# Nanobody changes against a NifU N-terminal domain protein

The target is the NIF system FeS cluster assembly NifU N-terminal domain-containing protein from the Microgenomates group.

Target sequence: MSDDLYREEILEHYKHPHNFGELSKATVTVREANASCGDLIELQLLVRSGTIVKAKFKGVGCALSLATASILTDDIQGKTVGEALRFDEQQVIALLGTEVSPMRRKCVLLPLRALDKALEKISK

Starting nanobody, numbered sequentially along the chain: QVQLQESGGGLVQAGGSLRLSCAASGTIRYVYLYGWYRQAPGKEREFVAAIFDDGYTMYADSVKGRFTISRDNAKNTVYLQMNSLKPEDTAVYYCAVIALLAGTGVFGPYWGQGTQVTVSS

A model of the two together, with the target as the first chain:
């Protein structure tokens, strides 16, 4: 029964992604892709005084990739850059509330790679 | 509301060329991303090509060098030039769009109805 709830929540984030859109004055914009499977993401962050104030993304891809981006952008708003830099694959999987097969790992990692790239640009 | 209409599909011999078009209409102020996807019978829909609003393009490995994506922002239209076609390219081709709508915001992806491409050997 709890597995059904987690699957439904992922589908909801896919169908109605949180933070889907554009920031007019972003601190950083990055693009990442799984070229072999075609998942695409553009991530924008607005950072003020070392804190992620707003996050927006756009993308096309599988349900898991888009849902992960939606969930991740919800979670990082309000966090410091340092806190967000500590995200790893295990923490993203924990946010999803389900196990991810090795084959679907690329879908989960795409939004995380975009986040890491964005945070690196801010640290320069 | 956004509507997408693909055109330009058809039957072509291996080695031939086709040009697909997808016109976006509705309350669109701006298109951020066009994508082309395809689906062969019994297979999952797969990525073909994408073009962003700044001209950045991406291609699937299977079509790189043979297909070219382009856009005409004045017409809200994306094109896919398909050269050196192979029987493996046979599929229904769909366009996808992410757009800024008048007075509301960024929405998508919106999907077209599809156009059939058939490549005979």
């Amino acid at each position: 029964m709890s597995d059904d709830l987690y699957r439904e929540e992922i589908l909801e984030h896919y169908k109605h992604p949180h933070n889907f859109g554009e920031l007019s004055k972003a601190t950083v914009t990055v693009r990442e892709a799984n070229a072999s499977c075609g998942d695409l993401i553009e991530l924008q962050l607005l950072v003020r005084s070392g804190t992620i104030v707003k996050a927006k993304f756009k993308g096309v891809g599988c349900a898991l990739s888009l849902a992960t981006a939606s969930i991740l952008t919800d979670d990082i708003q309000g966090k410091t850059v340092g806190e967000a830099l500590r995200f790893d694959e295990q923490q993203v999987i924990a946010l999803l509330g389900t196990e991810v097969s090795p084959m679907r790992r690329k879908c989960v990692l795409l939004p995380l790679r975009a986040l890491d790239k964005a945070l690196e640009k801010i640290s320069k | 509301q956004v509507q997408l209409q693909e055109s330009g599909g058809g039957l072509v011999q291996a080695g031939g060329s086709l040009r697909l078009s997808c016109a976006a209409s509705g309350t669109i102020r701006y298109v951020y991303l066009y994508g082309w996807y395809r689906q062969a019978p019994g297979k999952e829909r797969e990525f073909v090509a994408a073009i962003f609003d700044d001209g950045y393009t991406m291609y699937a490995d299977s079509v790189k060098g043979r297909f070219t994506i382009s856009r005409d922002n004045a017409k809200n239209t994306v094109y896919l030039q398909m050269n050196s076609l192979k029987p493996e390219d046979t599929a229904v081709y769909y366009c996808a769009v992410i757009a800024l709508l008048a007075g509301t915001g960024v929405f998508g992806p919106y999907w077209g109805q599809g156009t059939q491409v058939t490549v005979s050997s």

All structures and outcomes here are computed predictions, with no measurements behind them.

## Trial 1: G108T + P109Y

With G108T + P109Y in the nanobody's CDR3, predicted affinity is lower, and the starting design stays. Originally, Gly108 grazes target Phe20 and Pro109 rests against target Val60. The variant cannot be placed reliably, so its contacts are unknown. Glycine and proline both shape backbones, and replacing them may disturb the loop.

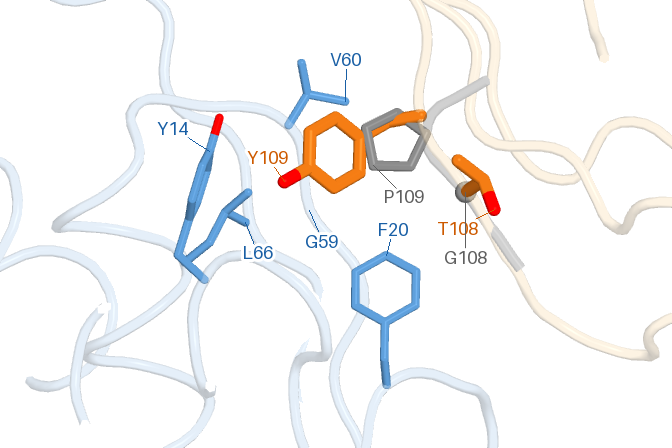
P109Y + G108T near target Phe20, Gly59 and Val60, with old side chains gray, new ones orange and target residues blue. Only one of the repeated predictions is pictured each time, with dashes for its possible hydrogen bonds; only those that persist from model to model count as bonds in the text.

## Trial 2: D53S

D53S in CDR2 gives much higher predicted affinity and becomes the best design so far. Asp53 has no lasting target contact, whereas Ser53 hydrogen-bonds to target Glu22. The likely benefit is that a small, neutral hydroxyl can pair with a carboxylate that aspartate would repel.

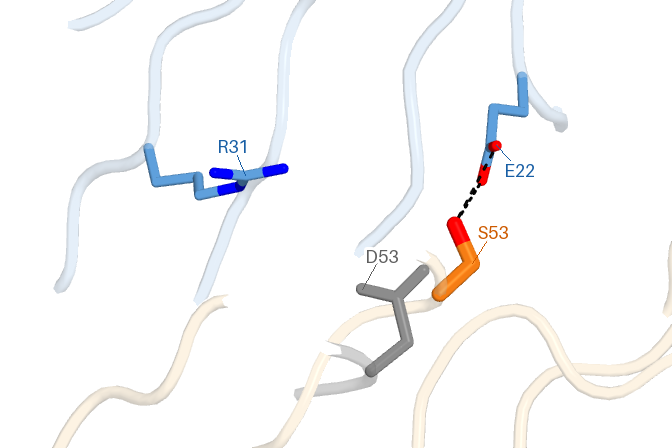
D53S with target Glu22 and Arg31.

## Trial 3: I98V + L100K

Adding I98V + L100K in CDR3 raises predicted affinity, and both changes are carried forward. Ile98 contacts target Phe20, Lys58 and Gly59, while the smaller Val98 keeps only Phe20. Neither leucine nor lysine at position 100 holds a steady contact.

Elsewhere, binder Tyr30 gains packing and a hydrogen bond with target Glu22, binder Leu33 meets target Leu40, and binder Val106 leaves Phe20. The nanobody may be settling into a better fit, but neither change can be credited alone.

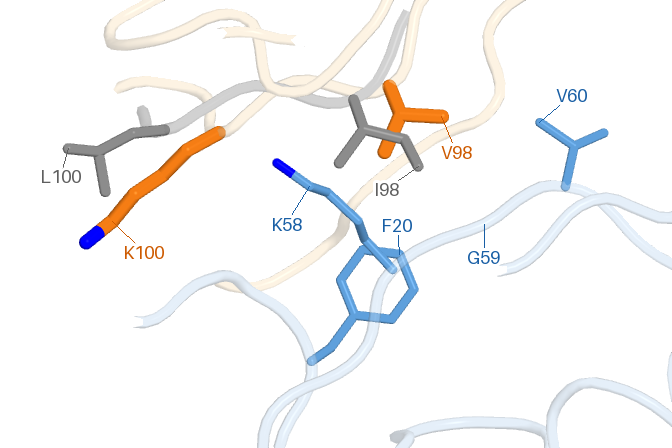
I98V + L100K with target Phe20, Lys58, Gly59 and Val60.

## Trial 4: Y32D

Predicted affinity is much lower with Y32D in CDR1, which is discarded. Tyr32 lies against target Gly21, Glu22 and Lys58, with a backbone hydrogen bond to Lys58. Asp32 forms a salt bridge to Lys58 but puts negative charge beside Glu22, and binder Ser53 loses its hydrogen bonds to both. The bridge apparently cannot make up for the repulsion and the missing ring.

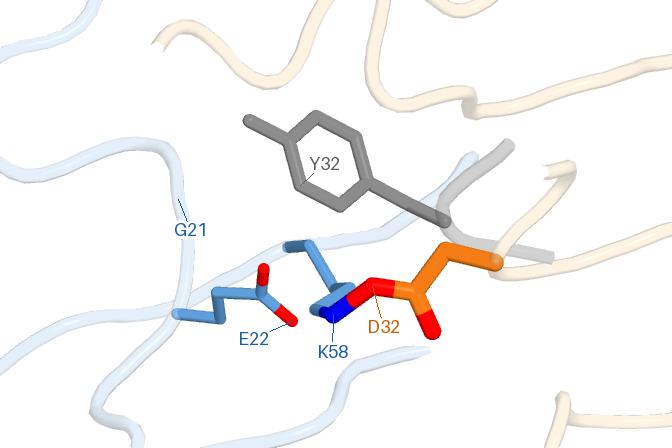
Y32D with target Gly21, Glu22 and Lys58.

## Trial 5: S53L + V106E

S53L + V106E lowers predicted affinity sharply and is set aside. In CDR2, Ser53 hydrogen-bonds to target Glu22 and Lys58, which a leucine side chain cannot do, and Leu53 finds no steady partner. CDR3 position 106 has no stable contact before or after. The lost hydroxyl is a plausible cause, though the added charge could also contribute.

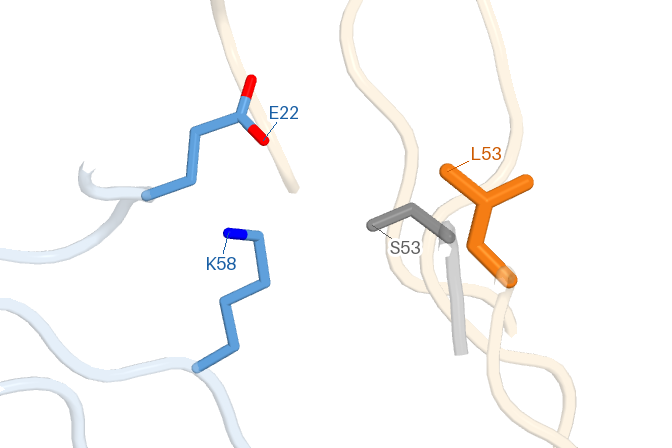
S53L with target Glu22 and Lys58.

## Trial 6: V98E

V98E in CDR3 leaves predicted affinity far below the best design so far and is dropped. Val98 touches target Phe20, while the glutamate variant has no dependable modelled position. A carboxylate is costly to strip of water and probably suits this hydrophobic spot poorly.

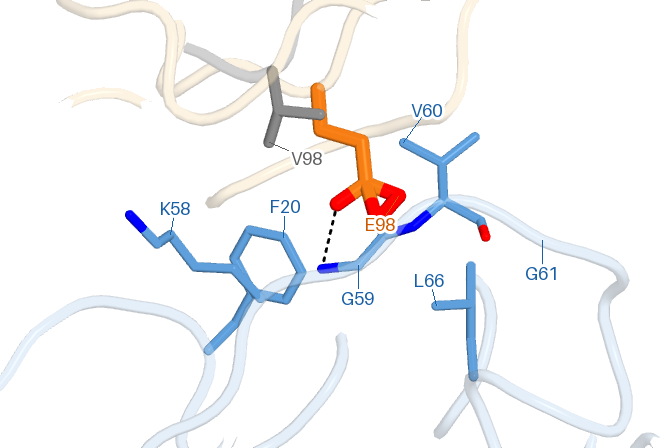
V98E near target Phe20, Lys58, Gly59 and Val60.

## Trial 7: Y30K + Y32D

The CDR1 pair Y30K + Y32D has lower predicted affinity and is not kept. Tyr30 leans on target Glu22 and hydrogen-bonds to it, but Lys30 only brushes it. Asp32 again trades the ring's packing for a salt bridge to target Lys58 and a like charge near Glu22, and binder Ser53 loses its hydrogen bonds.

The drop is milder than with Y32D alone. Extra positive charge may offset some repulsion, and binder Lys100 also forms a salt bridge to Glu22 here.

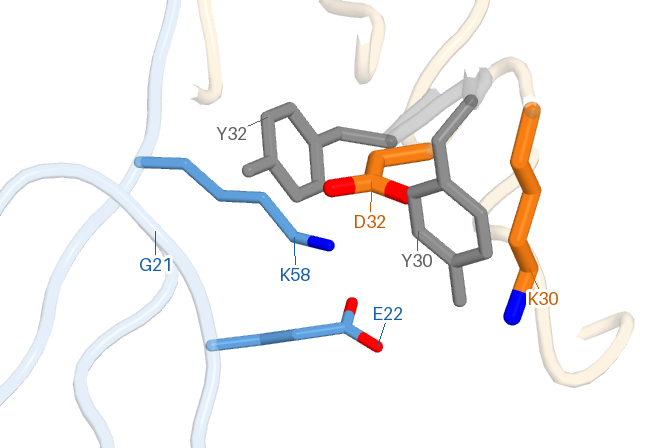
Y32D + Y30K with target Gly21, Glu22 and Lys58.

## Trial 8: Y56T + M58F + F107T

Predicted affinity is higher with Y56T + M58F + F107T, making this the best design so far. In CDR2, Thr56 keeps the tyrosine's contact with target Arg31. Met58 touches target Arg31 and Leu40, whereas Phe58 spreads along Arg31, Glu32 and Ala33. In CDR3, Thr107 largely gives up the phenylalanine's contact with target Phe20.

Binder Tyr32 also gains a hydrogen bond to target Glu22, and framework Phe47 reaches target Ala35 and Leu40, while some CDR1 packing is lost. A flat ring may suit the target's strand, but this trial cannot separate the changes.

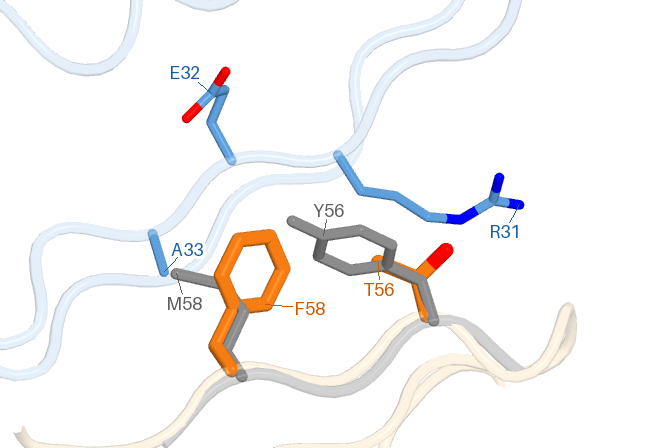
M58F + Y56T with target Arg31, Glu32 and Ala33, the old binder overlaid on the new pose.

## Trial 9: L33F

L33F in CDR1 reduces predicted affinity, so leucine stays. Leu33 only skims target Leu40, Gly59 and Val60. Phe33 presses against these and target Lys58, but binder Phe52 loses contact with target Glu42. The larger ring may gain its contacts at the expense of a neighbour's fit.

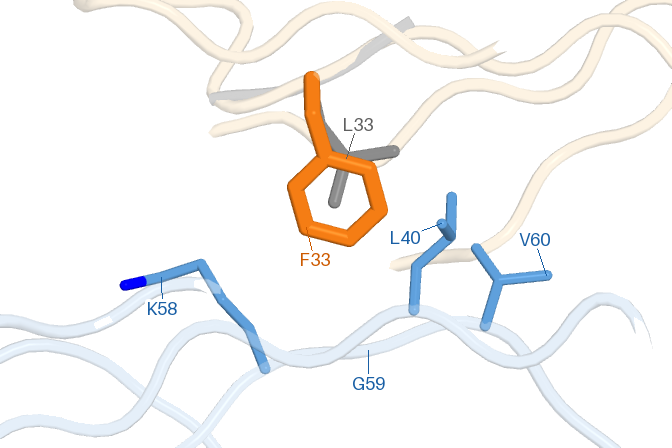
L33F with target Leu40, Lys58, Gly59 and Val60.

## Trial 10: G108I

With G108I in CDR3, predicted affinity falls a long way, and glycine is retained. Gly108 lightly touches target Phe20, and Ile108 adds only a faint touch on target Lys15. Meanwhile, binder Val106 comes away from target Glu22 and Lys58. The loop may need a backbone shape that glycine adopts easily, which would also fit the first trial.

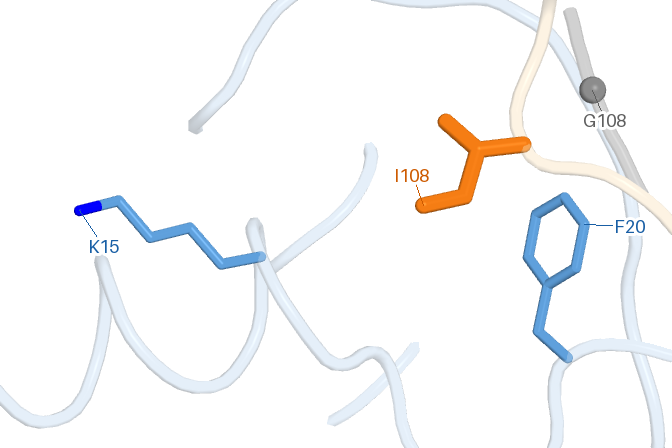
G108I with target Lys15 and Phe20.

## Trial 11: Y32S + F52L + K100T

Y32S + F52L + K100T, one change in each CDR, gives far lower predicted affinity and is discarded. Ser32 touches and hydrogen-bonds to target Lys58 but loses the tyrosine's hold on target Glu22. Phe52 spans target Arg31, Ile41 and Glu42, while Leu52 reaches only Arg31. Thr100 cannot keep the salt bridge that Lys100 now makes to Glu22.

A new salt bridge between binder Glu44 and target Arg104 evidently does not compensate. Any of the changes could be responsible.

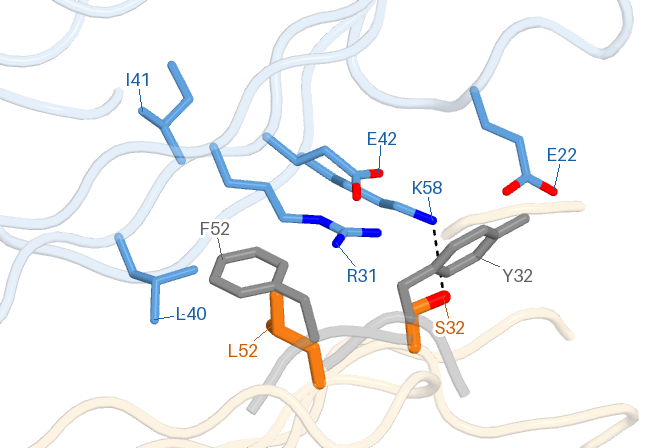
F52L + Y32S with target Glu22, Arg31, Ile41, Glu42 and Lys58.

## Trial 12: V98Q

V98Q in CDR3 makes predicted affinity much lower and is not carried forward. Val98 now sits against target Lys58. Gln98 instead contacts target Gly59 and hydrogen-bonds to its backbone, while binder Phe52, Val106 and Trp111 lose contacts with target Glu42, Glu22 and Val60, respectively. Together with V98E, this suggests that longer polar side chains fit poorly here.

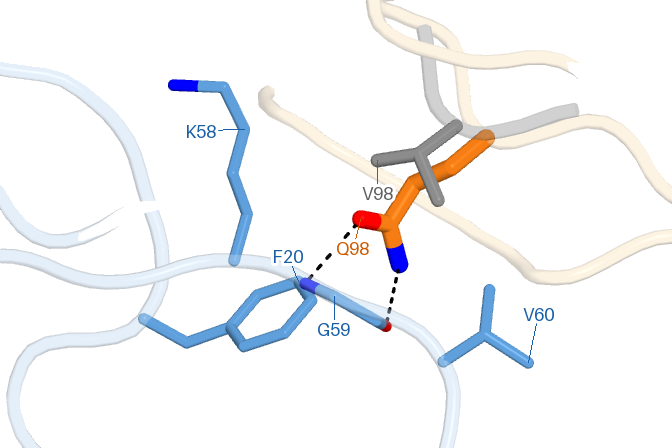
V98Q with target Phe20, Lys58, Gly59 and Val60.

## Trial 13: L33F + D54G + T56S

Combining L33F + D54G + T56S brings a large fall in predicted affinity, and the set is dropped. Beforehand, Leu33 grazes the target around Leu40, while CDR2 residues Asp54 and Thr56 lie against target Arg31, Asp54 through a salt bridge. The variant's placement is too uncertain to read contacts from. Since L33F alone costs less, trimming the partners of Arg31 probably adds to the loss.

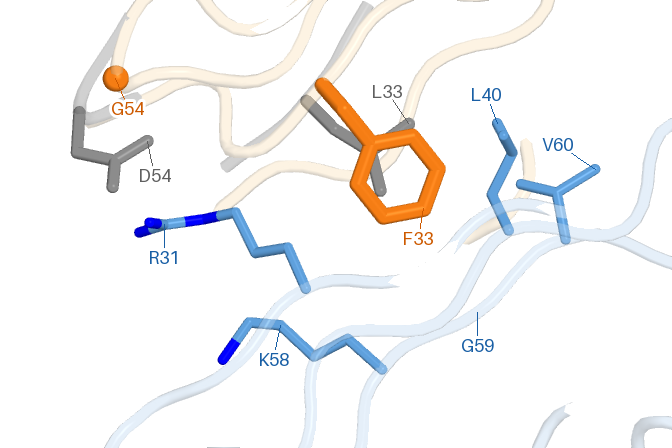
L33F + D54G near target Arg31, Leu40, Lys58, Gly59 and Val60.

## Trial 14: F52D

Predicted affinity is far lower for F52D in CDR2, so phenylalanine stays. Its ring covers target Arg31, Ile41 and Glu42, and with aspartate no reliable complex emerges. Although a carboxylate could pair with Arg31, it offers little packing surface and might repel Glu42.

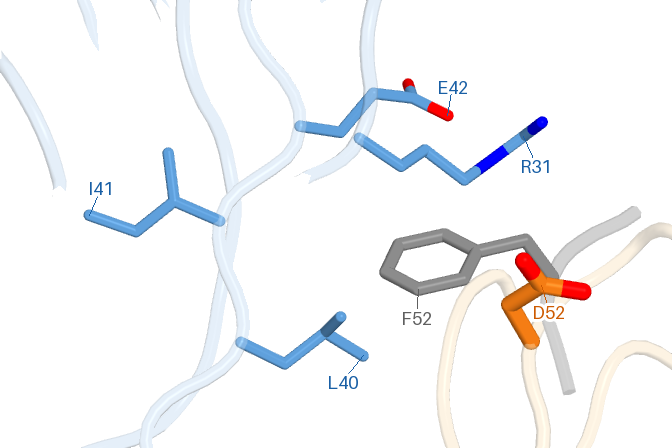
F52D near target Arg31, Leu40, Ile41 and Glu42.

## Trial 15: Y32F + F52V + Y59F

Y32F + F52V + Y59F scores far lower in predicted affinity and is set aside. Without the hydroxyl, CDR1 residue Phe32 loses target Glu22, keeps Lys58 and shifts toward Leu40 and Glu42. In CDR2, Val52 replaces the ring's broad contact with glancing touches on target Arg31 and Leu40. Position 59 just brushes target Ala35 either way. The lost hydrogen bond and reduced packing are both plausible causes.

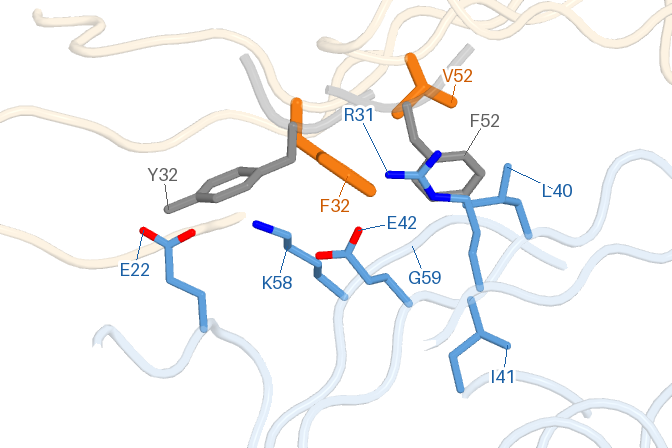
Y32F + F52V with target Glu22, Arg31, Leu40, Glu42 and Lys58.

## Trial 16: T56Y

T56Y restores the original CDR2 tyrosine, and predicted affinity is much lower, so threonine remains. Thr56 sits snugly against target Arg31, which Tyr56 hardly reaches. Binder Asp54 also loses packing with Arg31, and binder Phe52 leaves target Ile41. With Phe58 now nearby, a compact side chain seems to let this loop fit better.

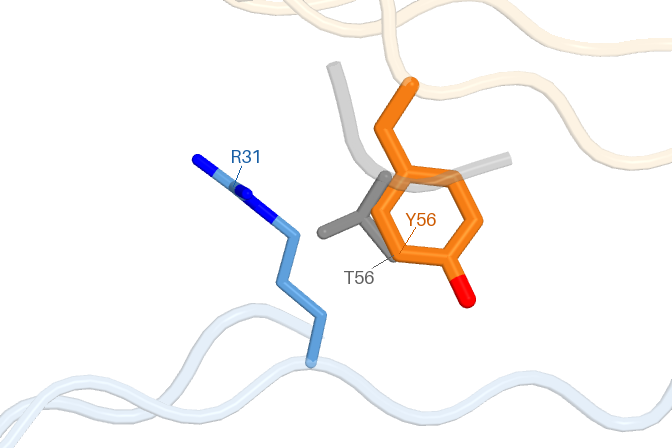
T56Y with target Arg31.

## Trial 17: F52V

On its own, F52V in CDR2 lowers predicted affinity steeply and is discarded. Where Phe52 covers target Arg31, Ile41 and Glu42, Val52 only skims Arg31 and Leu40. Binder Phe47 and Ala50 lose Leu40 and binder Asp54 loses packing with Arg31, as in both combinations with leucine or valine here. Hydrophobicity alone appears insufficient, and the broad ring probably helps seat its neighbours.

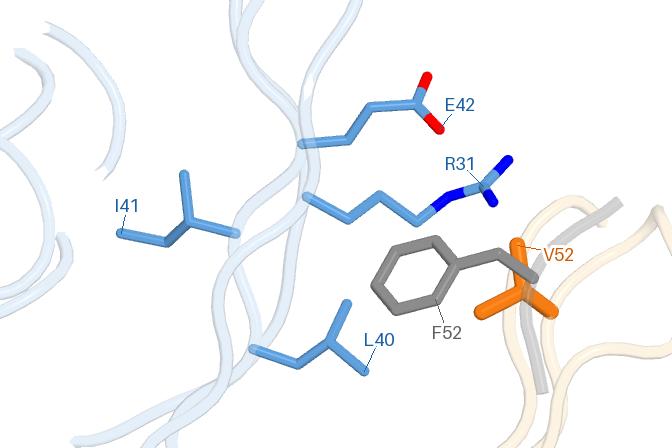
F52V with target Arg31, Leu40, Ile41 and Glu42.

## The resulting design

The best design overall comes from trial 8 and carries D53S + Y56T + M58F + I98V + L100K + F107T. Its predicted affinity is much higher than the starting nanobody's, and its interface is modelled with confidence.

Final sequence: QVQLQESGGGLVQAGGSLRLSCAASGTIRYVYLYGWYRQAPGKEREFVAAIFSDGTTFYADSVKGRFTISRDNAKNTVYLQMNSLKPEDTAVYYCAVVAKLAGTGVTGPYWGQGTQVTVSS

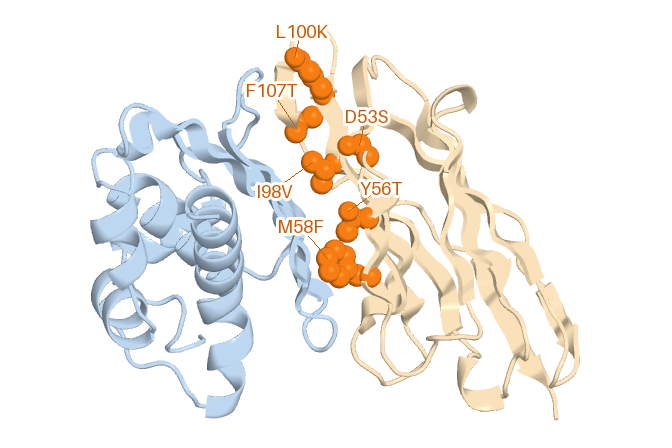
The final complex, with the target pale blue, the binder pale orange and side chains that differ from the start as orange spheres.

## What this target wants from a binder

Around target Arg31, the predictions favor a broad aromatic ring at binder position 52 and a compact threonine at 56. Asp54 supplies a salt bridge and Phe58 lies along the strand, although neither is tested alone.

Near target Glu22 and Lys58, they favor tyrosine at binder position 32 and serine at 53, with Lys100 bridging to Glu22. Ser53 brings a large predicted gain, yet it is not among the final model's steady contacts, so removing the aspartate may matter as much as adding a hydroxyl.

The rest of the modelled interface is mostly packing. Binder Tyr37, Phe47 and Ala50 cover the region of target Ala35, Gly38 and Leu40, with Tyr37 hydrogen-bonding to the Gly38 backbone. Binder Val98 and Val106 meet target Lys58, Val106 also reaches Phe20, and binder Pro109 and Trp111 rest on target Val60.

The predictions disfavor aspartate at binder positions 32, 52 and 53, smaller side chains at 52, longer polar ones at 98, and added bulk at 33, 56 or 108. A new salt bridge or hydrogen bond tends not to help when the surrounding contacts come apart.